Side-chain replacements in an antibody Fv against a lactococcin 972 family bacteriocin

A surface of strands and loops that mixes aromatic rings, charges of both signs and exposed backbone poses a chemical problem: a binder has to cover the nonpolar parts while compensating the polar groups for the water they lose. Here the surface belongs to a lactococcin 972 family bacteriocin from Erysipelothrix, and the binder is an antibody Fv. All structures and binding outcomes described here are predicted, not measured.

Target sequence: MKKNVIISCLLLTMMTGHISADSGWYNEGWSNIDFAGKACNSKTTVYSPNYEYIRTWVKMGNRRHTNTKYFPNEGDSVHTWIVGRFDQTCEYGVDADD

Starting heavy and light variable domains: VH: EVQLVQSGAEVKKPGESLKISCKGSGYTFTNYFIGWVRQMPGKGLEWMGIIKPSRGRTRYSPSFQGQVTISADKSISTAYLQWSSLKASDTAMYYCARFDNDDQKYDFWGQGTLVTVSS VL: DIQMTQSPSSLSASVGDRVTITCRASQSIEDKVNWYQQKPGKAPKLLIYAASKLQSGVPSRFSGSGSGTDFTLTISSLQPEDFATYYCQQVYTLPFTFGQGTKVEVK

Here is the predicted structure of the unmutated complex.
């Protein structure tokens, strides 16, 4: 008689967060680590209506990725992310021009 | 369906003023930007500038700063491109295009407005 | 300002050919490149955005690749309706500059 064994993989998700702010914006940086790898995230929320653009960025090793909102409204947000190896460091930040 | 409908072709003389229009329909006009693009006869595309209609914010290419005015009337979902004094070198096709600020793409284009400036 | 340089300026091809058009940015623009097709007397049409994402309704024979400064538009098997002029555009930083265009002509 054959045994049928269903093996469920437990996905272990680890989250770490980092917050930074300026007078006109607020940024949340976080990462998720699981068996498949690491995702570095950056999300910037705008409080000033005066920016020509707000650009959220992440850096993972030598790779950098951005997302930009031009002429943002107060309360707008912009988010970007990179996926890589779990042993790579995430860096997060904001570029803004008013 | 999303449409950008531009005003009709214009034949003008140097020194005359002109205001051409681009009317958006089938979407929430104030959720997108409108860009203007020039194409001189037999030439490529030139980015002229962009407007955020909800707030009237504009940015021009340096080549067009002070040469044209970009404006919008959000109450009628219309963007404008205007010259105070046309030159023969302004003879071109002018396109408006909708800019999606989430994907950074010009996904819908007007049919173009041909402007001819000759003495 | 970021300059976009397309290559070649024109090419001749036959139906069924694989066509490759390149675009080079004067500085890194990550993946912030769009590709457009323009037929004579018509408005430009968006094909590819974010360097490699296919716009809705565009045939899968069109593809884009690249990041940083070097970008490629590929037509895997040229069709009769693909004879047109193609433009790249950077959307990393205002002003959103275009390449000078590449005309794809019948051989």

Numbering runs sequentially along each chain and follows no antibody scheme. Binder residues are marked heavy or light. Each step is made from, and compared with, the best design so far.

Step 1 combines heavy R59I/D102L with light D31E. Heavy R59 and D102 form salt bridges with target E52 and K69, respectively, and light D31 hydrogen-bonds to target H65. Predicted affinity falls sharply, and the starting design is kept. The variant cannot be placed reliably on the target. Removing the charged partners is a plausible cause, although the replacements are not separated.

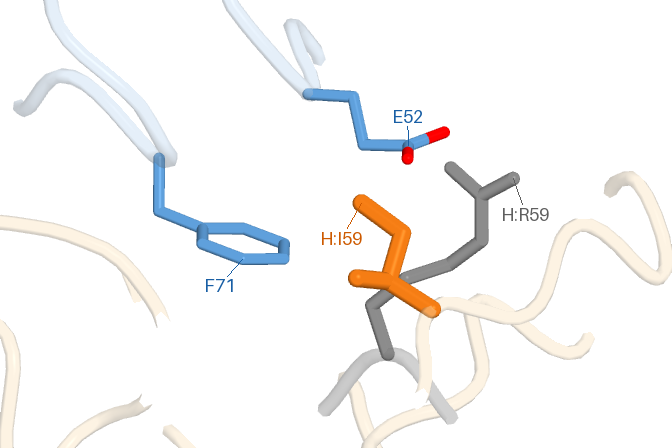
Heavy R59I near target E52 and F71, with the old side chain gray, the new one orange and target residues blue. In every panel, a dashed line is a polar contact in that particular model; the description keeps to bonds found in a majority of the models.

Step 2 makes light F96M, at a CDR-L3 ring that rests against target Y70. The variant is predicted to bind better and is carried forward. Methionine keeps that contact, and heavy F99 now also meets target Y70. The flexible side chain may let both chains settle more closely around the tyrosine.

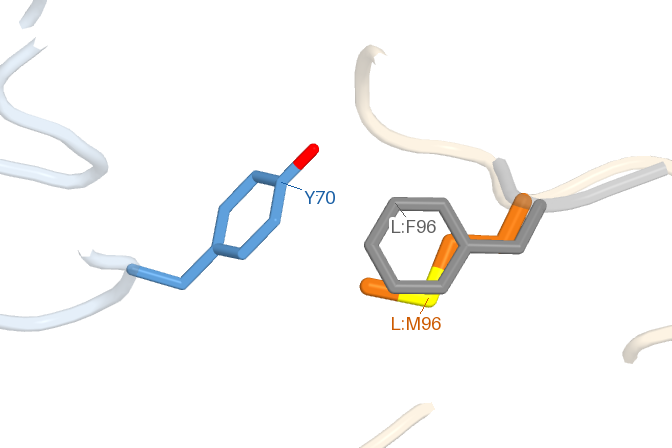
Light F96M beside target Y70.

Step 3 introduces heavy R55K/R57K/T58P/F99L. Heavy R55 grazes target P49 and N73, heavy R57 bonds to the target N50 backbone and lies against target F71, heavy T58 brushes that same ring, and heavy F99 contacts target Y70. The set is far inferior by the score and is dropped. No dependable binding geometry emerges. Lysine's smaller hydrogen-bonding capacity, proline's backbone constraint and the lost ring could each contribute.

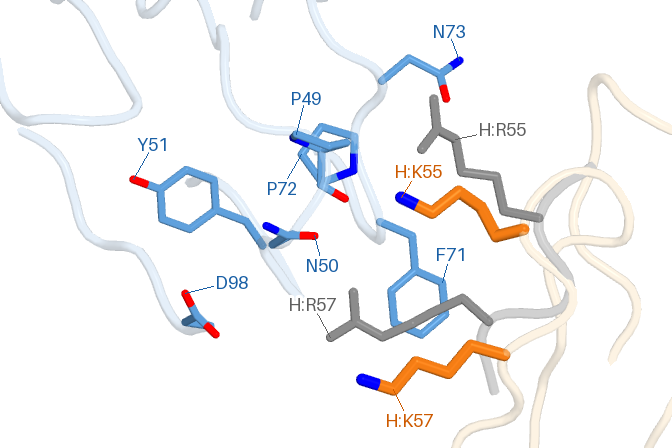
Heavy R55K/R57K laid onto the earlier design's pose, with target P49, N50, Y51, F71, P72 and N73.

In step 4, heavy N101K replaces a CDR-H3 asparagine that touches target Y70 and hydrogen-bonds to its backbone. This is computed to be strongly unfavorable, so asparagine stays. The binding arrangement becomes uncertain. Lysine probably cannot reproduce the short amide's bond, and its charge would sit near target K69.

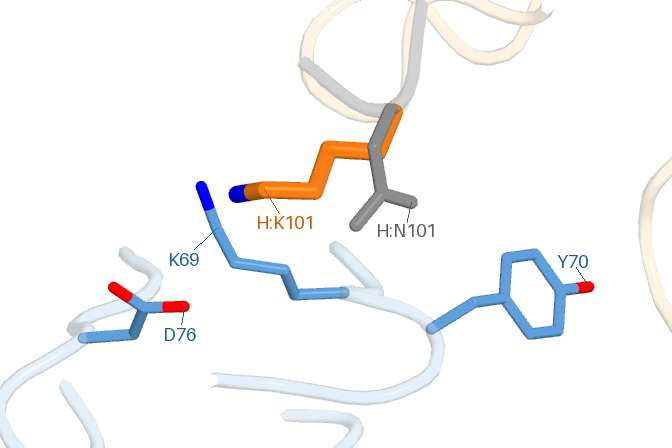
Heavy N101K laid onto the earlier design's pose, with target K69, Y70 and D76.

Step 5 tries light L94F, where leucine contacts target E52 and Y70. Predicted affinity is essentially unchanged, and leucine is retained. Phenylalanine keeps those neighbors and also reaches target F71, so an added contact need not bring a net gain.

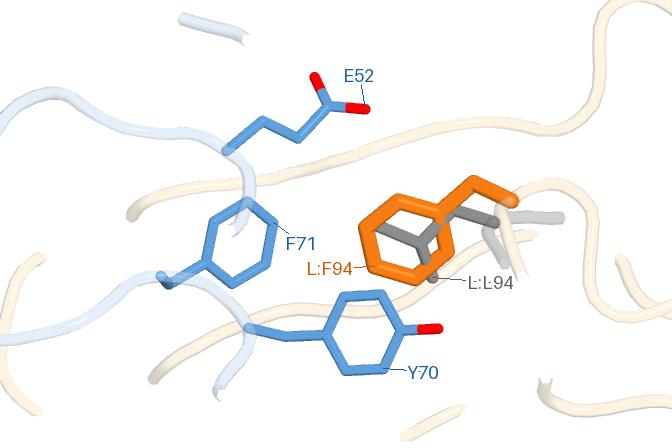
Light L94F with target E52, Y70 and F71.

Step 6 joins heavy R55N/D102W to light Y92Q. Heavy R55 skims target P49 and N73, and heavy D102 pairs with target K69. Light Y92 leans on target R55, while its backbone bonds to target R55 and Y70. The variant is predicted to bind much worse and is discarded. Its contacts cannot be assigned with confidence. As in step 1, losing the acid beside target K69 is one possible cause.

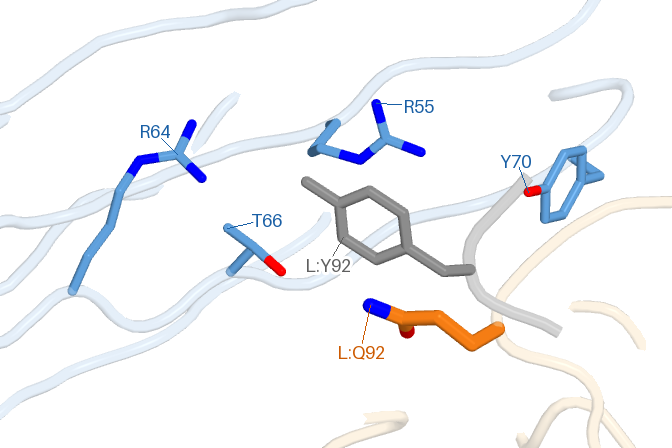
Light Y92Q with target R55, R64, T66 and Y70.

Step 7 makes light E30G in CDR-L1. The glutamate forms a salt bridge with target R64, lies along target H65 and T66, and hydrogen-bonds to the latter's side chain and backbone. Predicted affinity falls steeply, so glutamate remains. Glycine makes no lasting contact, and light K32 also loses its bond to the target T66 backbone. The glutamate therefore appears to hold this part of the loop against the target strand.

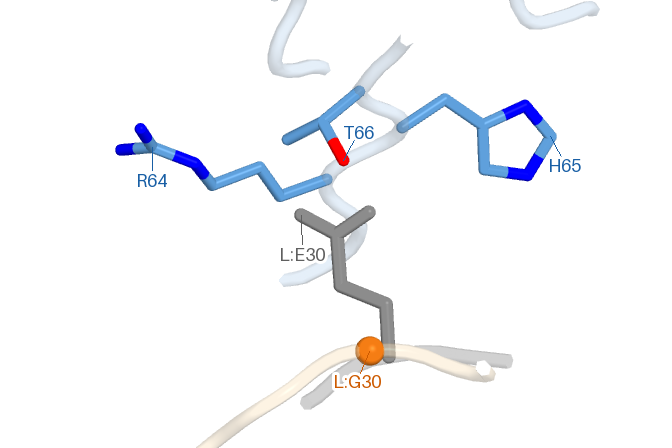
Light E30G with target R64, H65 and T66.

Step 8 combines heavy F33Y/K52F/Q104W with light L94I. Heavy F33 contacts target Y70 and F71, and heavy K52 bonds to target N73 and the F71 backbone. Heavy Q104 bonds to the target T68 backbone and touches target Y70, while light L94 meets target E52 and Y70. The combination is predicted to destabilize the complex greatly and is not kept. No trustworthy placement results. Large rings in place of hydrogen-bonding side chains may crowd the interface.

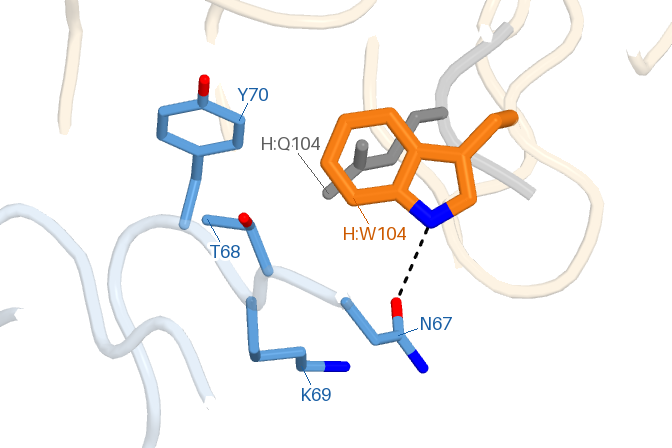
Heavy Q104W with target N67, T68, K69 and Y70.

Step 9 alters CDR-L3 with light V91T/Y92S/L94F. The light V91 backbone bonds to target Y70, and that of light Y92 to target R55 and Y70. Light Y92 also rests on target R55, and light L94 on target E52 and Y70. The variant is superior by the score and becomes the best design so far. The backbone bonds persist, serine gives up the packing against target R55, and phenylalanine adds target F71. Since light L94F alone is neutral, the gain probably involves the smaller or more polar neighbors, with or without help from the ring.

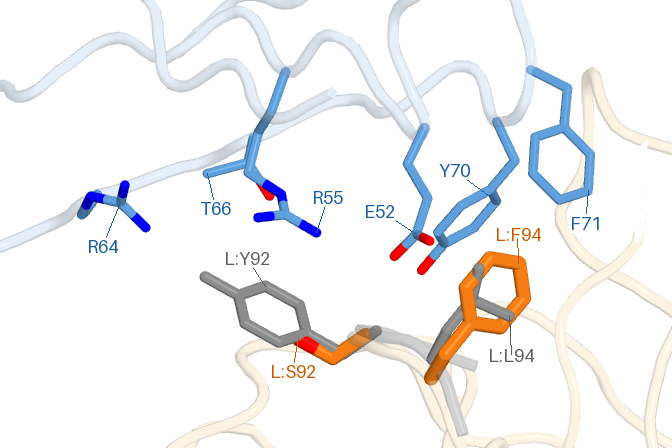
Light Y92S/L94F with target E52, R55, R64, T66, Y70 and F71.

Step 10 introduces heavy F33S/K52D/Q104N/Y106F. Heavy F33 covers target Y70 and F71, heavy K52 bonds to target N73 and the F71 backbone, heavy Q104 engages target Y70 and the T68 backbone, and heavy Y106 has no persistent contact. Predicted affinity rises, and the whole set is carried forward.

Heavy S33 only grazes target F71, and heavy D52 touches it without the lysine's bonds. Heavy N104 preserves the glutamine's contacts, heavy F106 stays unengaged, and heavy N101 loses its packing against target Y70. Meanwhile, heavy R57 leaves target N50 and bonds to target N73 and the F71 and P72 backbone. A smaller neighbor and an acid in place of a base may let this arginine take over the lysine's role, though no replacement can be credited alone.

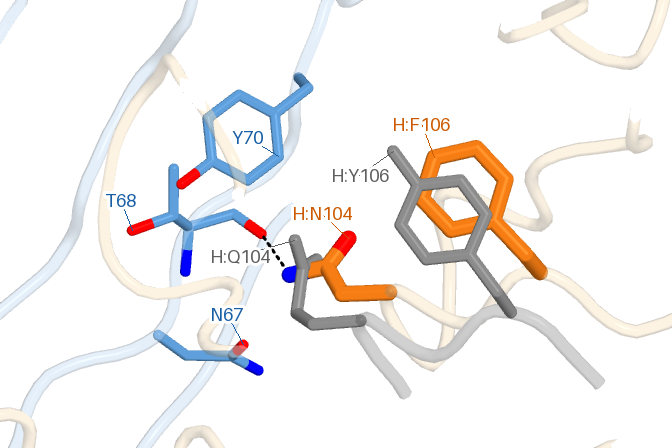
Heavy Q104N/Y106F with target N67, T68 and Y70.

In step 11, light F94V replaces the ring spanning target E52, Y70 and F71. The change is computed to be unfavorable, and phenylalanine stays. Valine reaches only target Y70. Heavy R57 loses its bond to target N73, as does the light T93 backbone to target Y70. Valine is probably too short for a space that either leucine or phenylalanine can span.

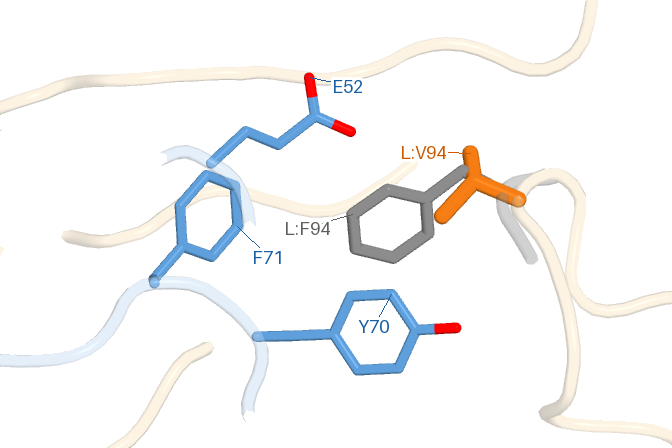
Light F94V with target E52, Y70 and F71.

Step 12 makes heavy R55I, at a CDR-H2 arginine lying against target P49. The variant is predicted to bind far worse and is set aside. Isoleucine hardly reaches the proline, and heavy R57 trades its backbone bonds with target Y51, F71 and P72 for contacts with target N50 and E52. Heavy R55 may thus matter partly by positioning its neighbor.

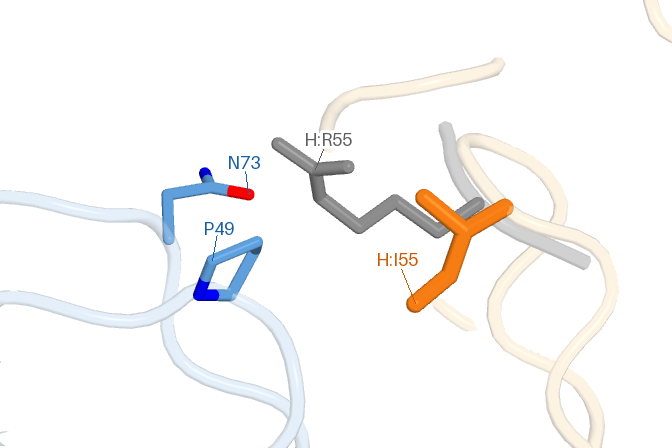
Heavy R55I with target P49 and N73.

Step 13 tests heavy R57Y. This arginine bonds to the backbone of target P49, Y51, F71 and P72, bonds to target N73 and lies against target F71. Predicted affinity falls a long way, so arginine is kept. Tyrosine retains only the packing, and light D31 loses its bond to target H65. Heavy R55 picks up some of the backbone bonds, apparently without compensating. A guanidinium group can donate hydrogen bonds in several directions, which likely suits these loops better than a phenol does.

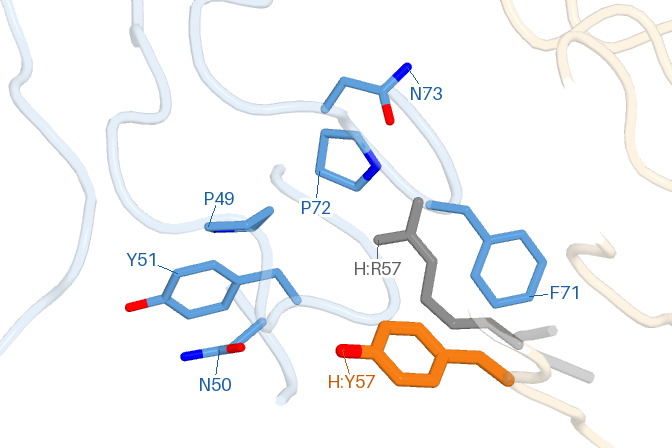
Heavy R57Y with target P49, N50, Y51, F71, P72 and N73.

Step 14 applies heavy S33F/D52Y/R55I/R59Y. Heavy S33 brushes target F71, heavy D52 sits against it, heavy R55 contacts target P49, and heavy R59 pairs with target E52. The result is far inferior by the score and is not adopted. The complex cannot be modelled with confidence. Heavy R55I is already unfavorable alone, and added bulk and the lost salt bridge may compound its effect.

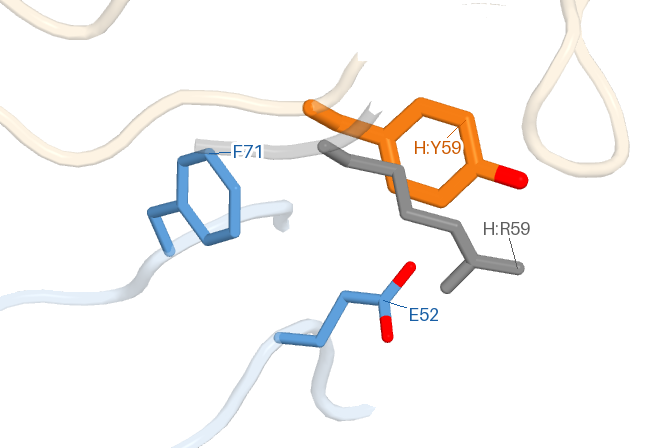
Heavy R59Y with target E52 and F71.

Step 15 makes heavy R57T, replacing the arginine bonded to target P49, Y51, F71, P72 and N73. It is predicted to destabilize the complex, and arginine again stays. Threonine merely touches target F71, and light D31 loses its bond to target H65. Heavy R55 gains a bond to the target P49 backbone, and heavy R59 a salt bridge with target D97. Lost hydrogen bonds probably explain the decline, with a small residue perhaps easier to accommodate than tyrosine.

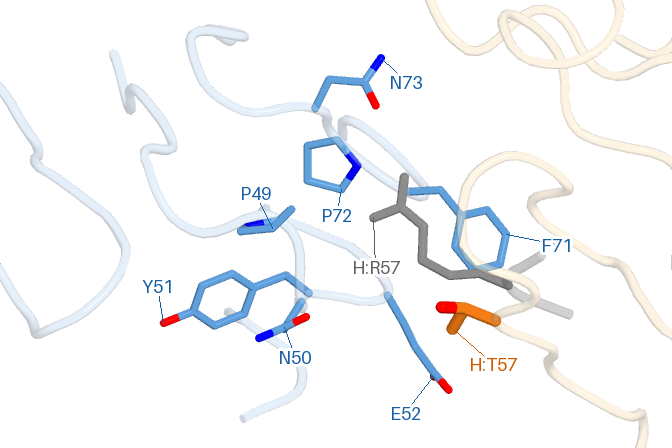
Heavy R57T with target P49, Y51, E52, F71, P72 and N73.

Step 16 combines heavy D52G/S54G with light K32V. Heavy D52 contacts target F71, heavy S54 skims target N73, and light K32 bonds to the target T66 backbone. The set is computed to be highly unfavorable and is dropped. These contacts fade or vanish, although heavy P53 now meets target F71, and heavy R57 shifts toward target N50 and E52 as in step 12. The glycines may loosen the loop supporting that arginine, but the lost light-chain bond could also matter.

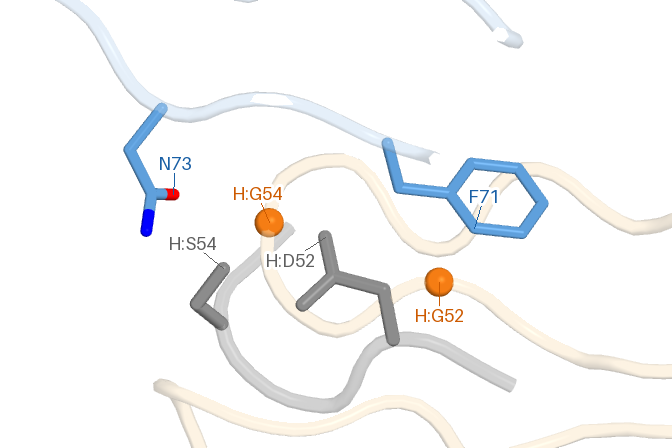
Heavy D52G/S54G with target F71 and N73.

Step 17 pairs heavy N104Q with light S52D/T91V/T93S. Heavy N104 engages target Y70 and the T68 backbone, the light T91 and T93 backbones bond to target Y70, and light S52 has no stable contact. This variant is predicted to bind worse and is not retained. Heavy Q104 and light V91 keep their predecessors' contacts, and heavy N101 regains packing against target Y70, but light S93 loses its bond. Bonds from heavy R57 to target Y51 and light D31 to target H65 also disappear. The contacts do not reveal which replacement is responsible.

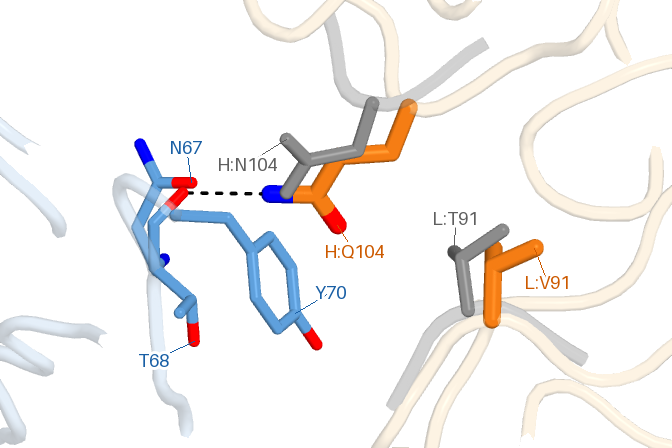
Heavy N104Q and light T91V with target N67, T68 and Y70.

Step 18 combines heavy T58D/N101L with light F94L. Heavy T58 grazes target F71, heavy N101 hydrogen-bonds to target K69 and the Y70 backbone, and light F94 spans target E52, Y70 and F71. Predicted affinity falls greatly, and the set is rejected. Heavy D58 has no lasting contact, heavy L101 touches target K69 and Y70 without bonding, and light L94 misses target F71. Together with step 4, this suggests that the amide at heavy 101 matters, though it is not isolated here.

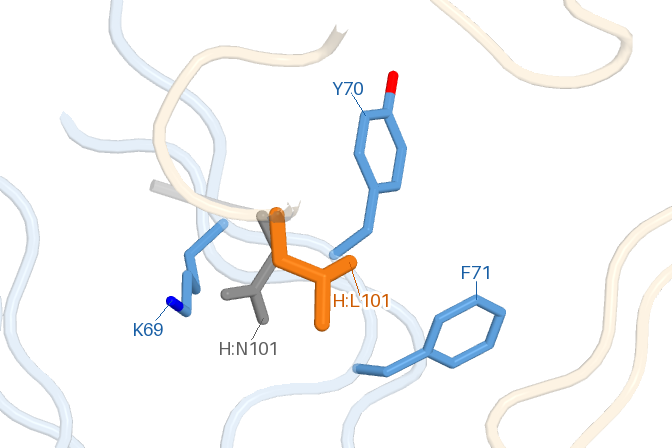
Heavy N101L with target K69, Y70 and F71.

The best design overall comes from step 10 and carries heavy F33S/K52D/Q104N/Y106F and light V91T/Y92S/L94F/F96M. It is predicted to bind far better than the starting design, and its interface is modelled with confidence.

Final design: VH: EVQLVQSGAEVKKPGESLKISCKGSGYTFTNYSIGWVRQMPGKGLEWMGIIDPSRGRTRYSPSFQGQVTISADKSISTAYLQWSSLKASDTAMYYCARFDNDDNKFDFWGQGTLVTVSS VL: DIQMTQSPSSLSASVGDRVTITCRASQSIEDKVNWYQQKPGKAPKLLIYAASKLQSGVPSRFSGSGSGTDFTLTISSLQPEDFATYYCQQTSTFPMTFGQGTKVEVK

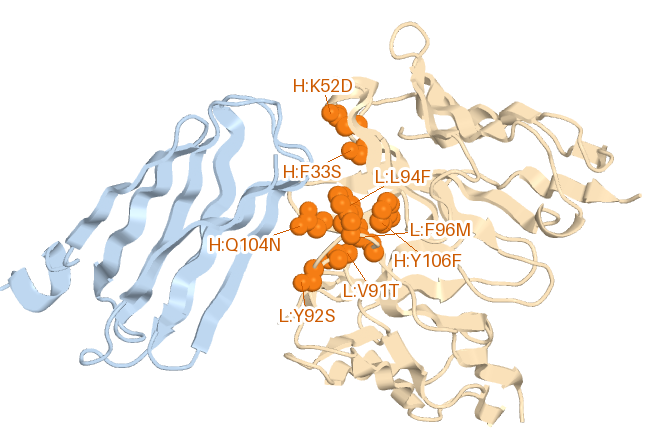
The whole final complex, with the target pale blue, the binder pale orange and side chains that differ from the start as orange spheres.

The predictions favor a binder that surrounds target Y70 and F71 while hydrogen-bonding to the nearby backbone. Light M96, light F94 and heavy F99 supply nonpolar cover, and the backbone of light 91 to 93 bonds to target Y70. Arginine is preferred at heavy 57 for the target's loop backbone, apparently supported by heavy R55 and by serine and aspartate at heavy 33 and 52. Along the strand, the models favor amides at heavy 101 and 104 and glutamate at light 30, accompanied by light D31 and K32. They also retain heavy R59 opposite target E52 and heavy D102 opposite target K69, although neither is tested alone. The predictions argue against exchanging these polar groups for hydrophobic bulk, placing lysine at heavy 101, shrinking light 94 to valine, or stripping contacting side chains down to glycine.